A site that combines a β-strand with a helix poses a mixed chemical problem. Exposed backbone groups need hydrogen-bond partners, nonpolar side chains need cover from water, and nearby glutamates are costly to bury. Here the site belonged to a flagellar protein, and the binder was a nanobody. All structures and binding effects described below were computed, not measured.

The target sequence was MIQLTRFNGAQFYLNATHIETVESTPDTVITLLTGKKHIVKETAEEVIARILRFYQHAFPAFTPPRMPEDDSIE

The starting nanobody was EVQLQASGGGLVQAGGSLRLSCAASGRTYSRLILAWFRQAPGKEREFVTAILWTGGRTSYTDSVKGRFTISRDNAKNTVYLEMNSLKPEDTAVYYCATTKTLSFRGLAGAENYDYWGQGTQVTVSS

Predicted starting complex, target first:
Amino acid sequence: MIQLTRFNGAQFYLNATHIETVESTPDTVITLLTGKKHIVKETAEEVIARILRFYQHAFPAFTPPRMPEDDSIE
Amino acid sequence: EVQLQASGGGLVQAGGSLRLSCAASGRTYSRLILAWFRQAPGKEREFVTAILWTGGRTSYTDSVKGRFTISRDNAKNTVYLEMNSLKPEDTAVYYCATTKTLSFRGLAGAENYDYWGQGTQVTVSS
Repeated sequence: MIQLTRFNGAQFYLNATHIETVESTPDTVITLLTGKKHIVKETAEEVIARILRFYQHAFPAFTPPRMPEDDSIE
Repeated sequence: EVQLQASGGGLVQAGGSLRLSCAASGRTYSRLILAWFRQAPGKEREFVTAILWTGGRTSYTDSVKGRFTISRDNAKNTVYLEMNSLKPEDTAVYYCATTKTLSFRGLAGAENYDYWGQGTQVTVSS
């Protein structure tokens, strides 16, 4: 879980494994795997840093951002 | 709008070194990651390496690990690719690319990058 802040200052939590994309358009927009979007006060850089900390340093360059498991079934 | 200019290519003997630069200009406030791709004649573009602007984390394709190093200079809005121990199979046009939208499905796909440089030719002779 990562903690984020809405424009009105209210804090909430998202499961990092449910995040598909993070976009910076000067607002930070988080899109979940469901297609649901959240706009937050944190910068895209800060959101990405929190997501990567959850994945325990793995940079998701060549594998899907899922649970750290063997992809032998594909 | 982001504009990328890749430079530093050239002709080098096998075992030699080159340093490529990718200078960003224009609207750069949303830049999240910069990647290098390369395309050899008759082949598709392939991922080489990437660096995140936040924290400087890097990723390398296996064939360049230990030989290539990506780095950034935030003050100059420039990313560098130090290429050492070059081999003839490294011969390609090298492209830098960036995006406003970081996808966690994978970073090796060229379709995940919105902005591309012109490319710079690297030729490694034996």

Numbering runs sequentially along each chain, without an antibody scheme, and every substitution was in the binder. Initially, its CDR3 loop paired with the target strand from E20 to S24, while CDR1 and CDR2 reached the helix bearing target A44, I48 and L52. Each step modified the parent sequence, meaning the best design so far.

The first step changed R to I at position 27 in CDR1 and R to M at position 105 in CDR3. R27 had no steady contact, while R105 formed a salt bridge with target E20. The modelled interaction got weaker, and the parent was kept. No reliable pose emerged, though losing the charge pair may have contributed.

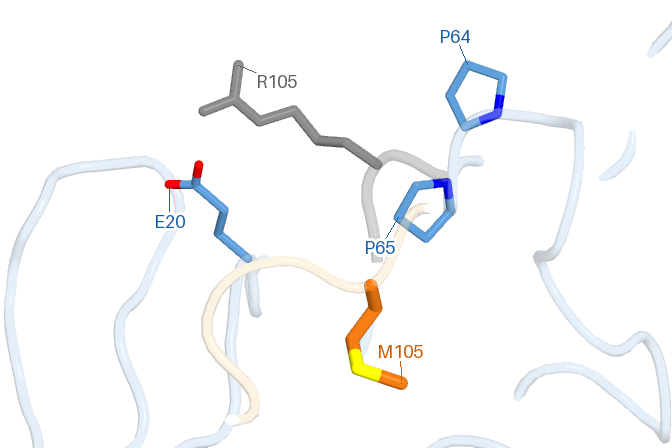
R to M at 105 on the parent pose near target E20, P64 and P65, with the old side chain gray, the new orange and target residues blue. Only one of the repeated predictions is pictured each time, with dashes for its possible hydrogen bonds; only those that persist from model to model count as bonds in the text.

Next came R to N at position 105 and L to D at position 107, replacing the partner of target E20 and a leucine resting on target F59. This variant underperformed badly in silico and was dropped. Its placement was uncertain, but aspartate would be a poor substitute against an aromatic ring.

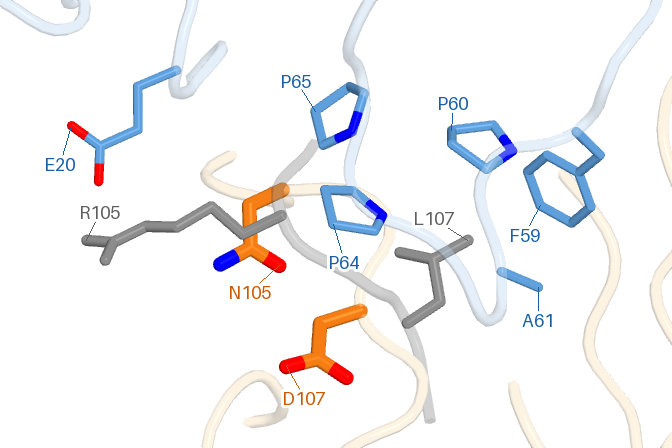
R to N at 105 and L to D at 107 on the parent pose, near target E20 and F59.

Step three combined L to I at position 52 and T to V at position 54, both in CDR2, with R to Y at position 105. Binder L52 had touched target L52 and F59, T54 had met target E45, and R105 held the salt bridge. The combination was predicted to be beneficial and became the parent. In a shifted pose, I52 only grazed the target, while V54 reached target E45 and A49. Y105 lay against target E20, L33 and P65 and hydrogen-bonded to the backbone of target T17. Binder S30 and R57 gained hydrogen bonds to target S24 and the F62 backbone, respectively, although some packing was lost elsewhere. Broader contact by tyrosine and valine plausibly outweighed the salt bridge, but no substitution was isolated.

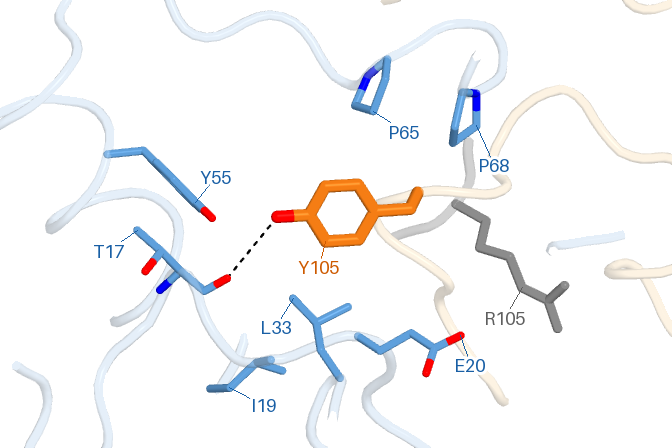
R to Y at 105, with target T17, E20, L33 and P65.

S to G at position 30 then accompanied Y to R at position 105. The serine had bonded to target S24, and the tyrosine had spanned target T17, E20, L33 and P65. The modelled interaction weakened, so neither was retained. The pose moved and R105 regained its salt bridge, but G30 merely brushed target S24 and binder R57 lost its bond to target F62. The charge pair apparently could not repay these losses and the missing ring.

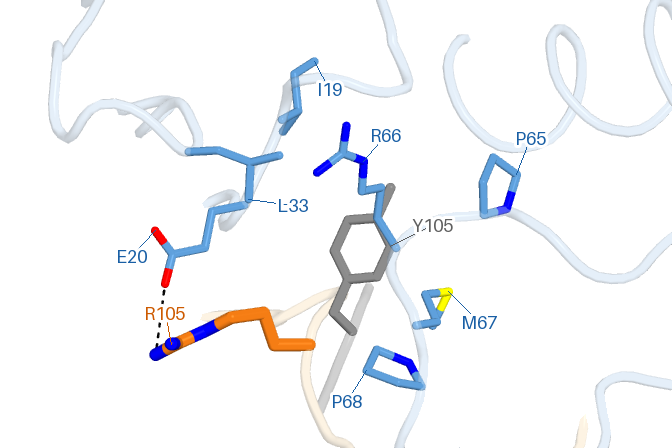
Y to R at 105, with target E20, L33 and P65.

Step five introduced L to K at position 32, S to K at position 59 and T to N at position 101. L32 had covered target A44 and I48, S59 had no lasting contact, and T101 lay against target T21 and E23. Predicted to be strongly deleterious, the set was discarded. No dependable structure resulted, but a charge against the nonpolar helix face was one likely cost.

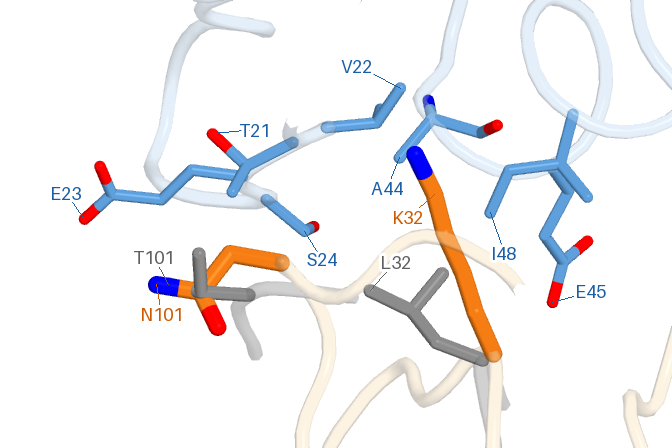
L to K at 32 and T to N at 101 on the parent pose, near target T21, E23, A44 and I48.

K to G at position 100 was paired with Y to R at position 105. K100 had made a backbone hydrogen bond with target S24, and Y105 sat by target E20 and L33. The modelled interaction got much weaker, and the parent stood. The binding geometry was unresolved. Since the same arginine had accompanied a smaller loss in step four, glycine may have added a penalty by loosening the paired strand.

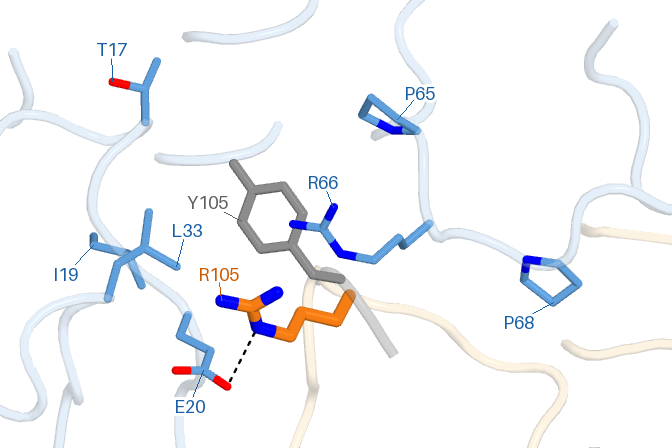
Y to R at 105, with target T17, E20 and L33.

Step seven made L to Q at position 32 and Y to N at position 105, replacing the cover over target A44 and I48 and the ring beside target L33. It fell far behind the parent in silico and was set aside. Without a trustworthy pose, one could only infer that polar amides served these partly nonpolar surfaces poorly.

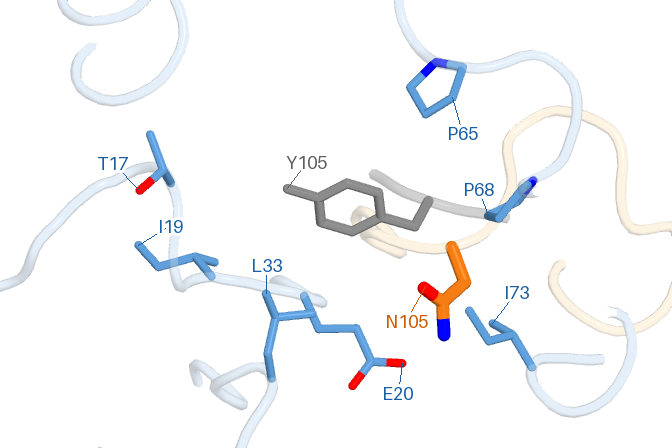
Y to N at 105 on the parent pose, near target T17, E20 and L33.

The following step changed V to T at position 54, S to M at position 59, L to N at position 102 and Y to F at position 105. V54 had touched target E45 and A49, and S59 nothing steadily. L102 had bonded to the target V22 backbone while covering target I48, and Y105 had bonded to target T17. The predicted effect was strongly deleterious, and none was kept. No convincing pose was found. Lost nonpolar contact or the missing tyrosine hydroxyl could have been responsible.

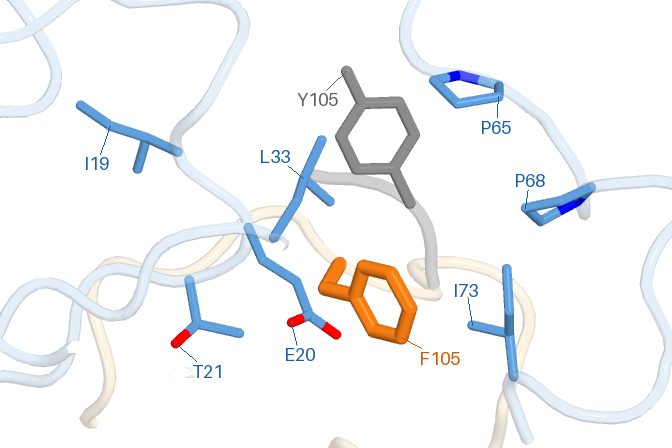
Y to F at 105 on the parent pose, near target E20, L33 and P65.

Step nine brought L to I at position 32, V to D at position 54, L to D at position 102 and A to K at position 108. The first three residues had contacted the target helix between A44 and A49, whereas A108 had no steady partner. The modelled interaction weakened greatly, leaving the parent in place. Although the pose was undetermined, aspartates near target E45 and I48 would risk repulsion and charge burial. The conservative isoleucine could not be judged separately.

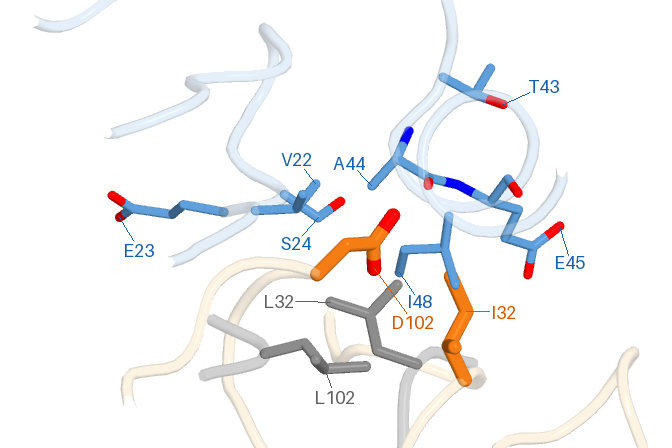
L to D at 102 and L to I at 32 on the parent pose, near target V22, A44 and I48.

S to H at position 30 came with T to S at position 99. S30 had hydrogen-bonded to target S24, while T99 lacked steady contact. This pair outperformed the parent in silico and was carried forward. The pose shifted, with H30 just brushing target S24 and S99 still unengaged, so the contacts did not explain the gain.

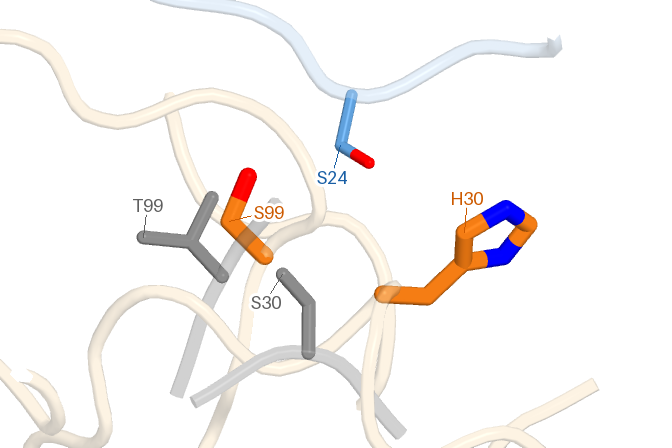
S to H at 30 and T to S at 99, with target S24.

Step eleven changed S to A at position 103 and F to H at position 104. S103 had skimmed target E20 and T21, while F104 nestled against target I19 and I51 and made a backbone bond with target E20. The variant was predicted to be highly deleterious and was abandoned. It could not be placed reliably, but a smaller, polar ring probably suited the isoleucines less well.

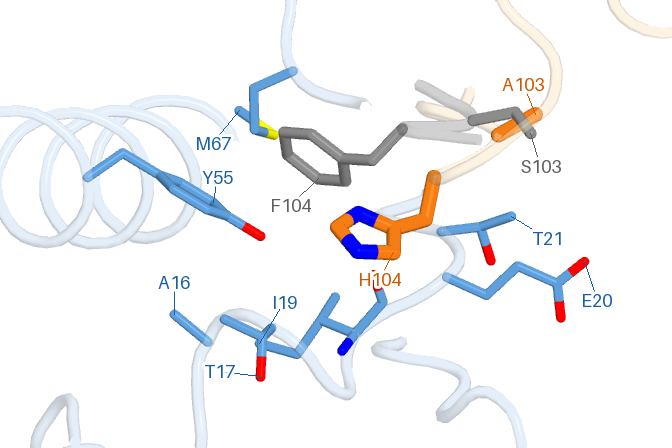
F to H at 104 and S to A at 103 on the parent pose, near target I19, E20 and T21.

R to L at position 31 and K to R at position 100 followed. R31 had no stable contact, and K100 paired with the target S24 backbone. The modelled interaction got stronger, giving a new parent. The pose adjusted, but R100 kept the same bond and L31 found no partner, leaving the cause unclear.

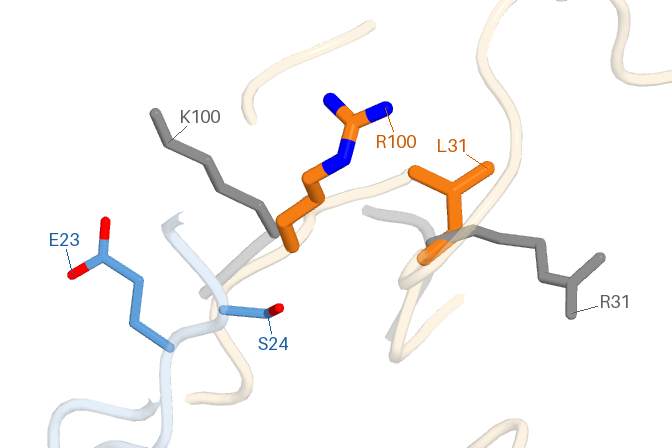
K to R at 100 and R to L at 31, with target E23 and S24.

Step thirteen combined Y to S at position 29, I to V at position 33, R to V at position 57 and L to I at position 107. By then binder Y29 and I33 had no steady contacts, R57 lay against target L52 and F62, and L107 grazed target P64. The set was predicted to be beneficial and was adopted. V57 kept contact with target L52, while the other three had no steady partners. A compact nonpolar side chain may have suited that leucine, although no new contact accounted for the gain.

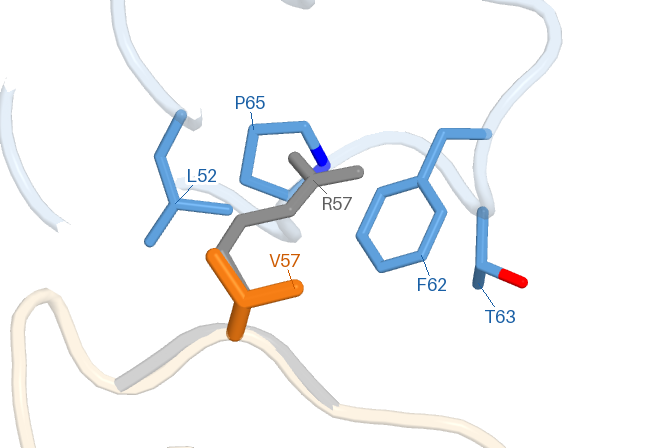
R to V at 57, with the old binder laid onto the new pose near target L52 and F62.

V to R at position 57 was then joined by R to D at position 100, altering the contact with target L52 and the residue paired with target S24. The variant underperformed severely in silico and was not kept. No clear pose emerged. Arginine had been tolerated at 57 earlier, so suspicion fell more on aspartate, a poor strand former placed near target E23.

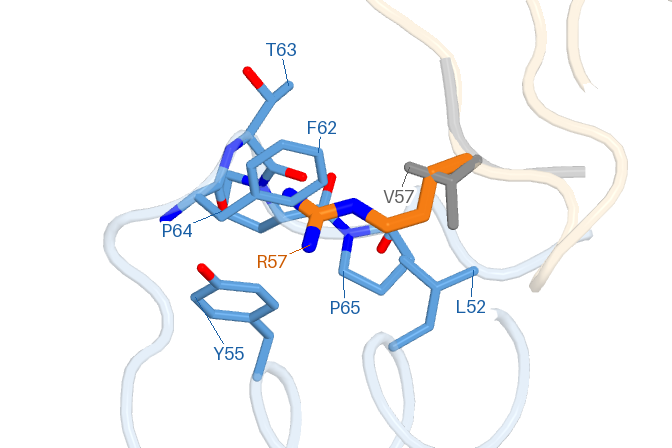
V to R at 57 on the parent pose, near target L52 and F62.

Step fifteen made L to K at position 32 and T to E at position 58. L32 now touched target A44, E45 and I48, while T58 skimmed target T63. The modelled interaction became far weaker, and the parent remained. The geometry was uncertain, but as in step five, lysine may have been a poor replacement for leucine's nonpolar cover, even near target E45.

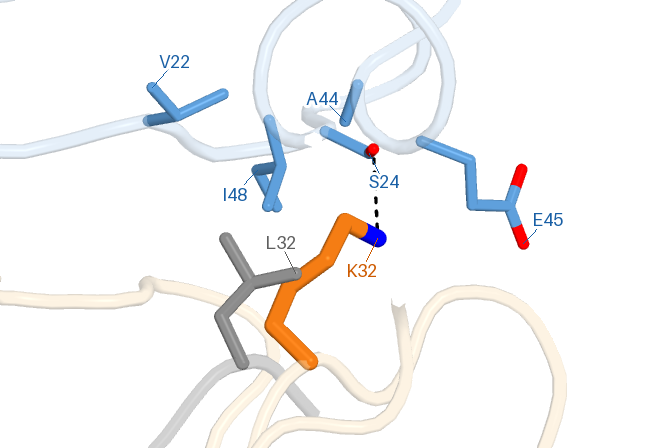
L to K at 32, with target A44, E45 and I48.

T to I at position 58 accompanied F to W at position 104. T58 had lightly met target T63, and F104 sat among target I19, I48 and I51. The pair was predicted to be deleterious and was dropped. In a shifted pose, I58 grazed target R66. W104 kept its backbone bond and reached target L52 and Y55 but lost target I19, suggesting that the larger ring fitted differently without fitting better.

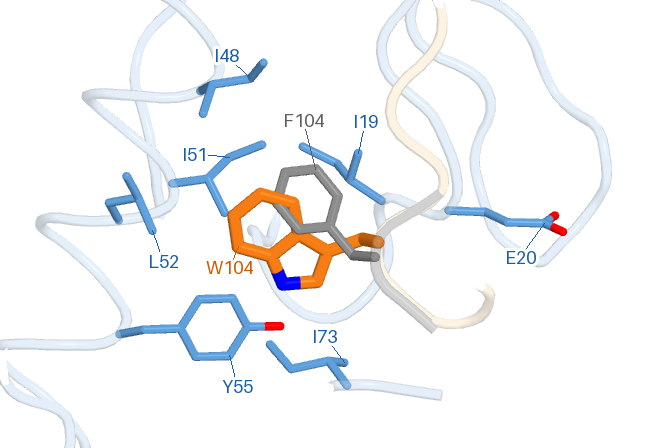
F to W at 104, with target I19, I48, I51, L52 and Y55.

Step seventeen paired R to G at position 100 with F to W at position 104, where the old residues had bonded to target S24 and E20 and the ring lay among the isoleucines. It underperformed by a wide margin in silico and was rejected. Both backbone bonds survived, but W104 lacked contact with target I19 and I48. Binder L32 gained contact with target S24, while H30 lost its packing there and a hydrogen bond to target E45. As in step six, glycine's flexibility may have deepened the loss.

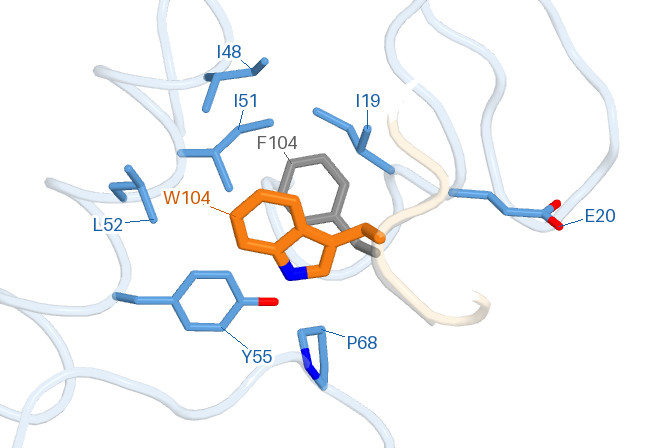
F to W at 104, with target I19, I48, I51 and Y55.

The best design came from step thirteen and carried the substitutions of steps three, ten, twelve and thirteen. It far outperformed the starting nanobody in silico, with a confidently predicted interface.

Its sequence was EVQLQASGGGLVQAGGSLRLSCAASGRTSHLLVLAWFRQAPGKEREFVTAIIWVGGVTSYTDSVKGRFTISRDNAKNTVYLEMNSLKPEDTAVYYCATSRTLSFYGIAGAENYDYWGQGTQVTVSS

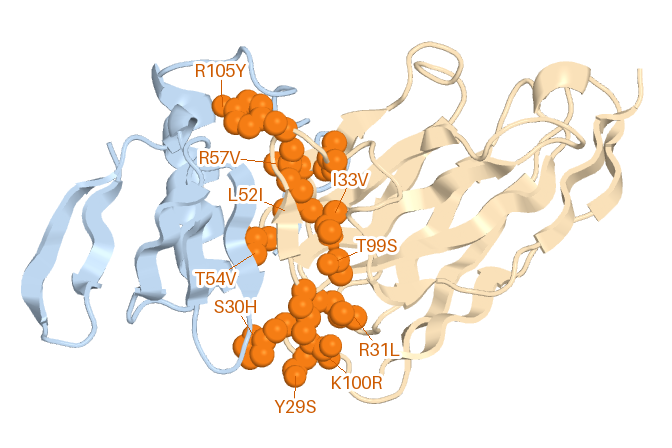
The final complex, with the target pale blue, the binder pale orange and side chains that differ from the start as orange spheres.

For this target, the predictions favored backbone pairing of binder positions 100, 102 and 104 with target S24, V22 and E20, with arginine or lysine at 100 and T101 lying across target T21 and E23. They favored nonpolar cover for the helix: L32 and L102 at target I48, V54 beside target A49, I52 and V57 at target L52, and F104 among the target isoleucines. Polar contacts completed the interface, with H30 bonding to target E45, and Y105 resting on target L33 while bonding to target T17 and Y55.

The predictions disfavored polar or charged residues at binder positions 32, 54 and 102, glycine or aspartate at 100, histidine or tryptophan at 104, and replacing the tyrosine at 105. Because substitutions always came in groups, each preference remained an inference.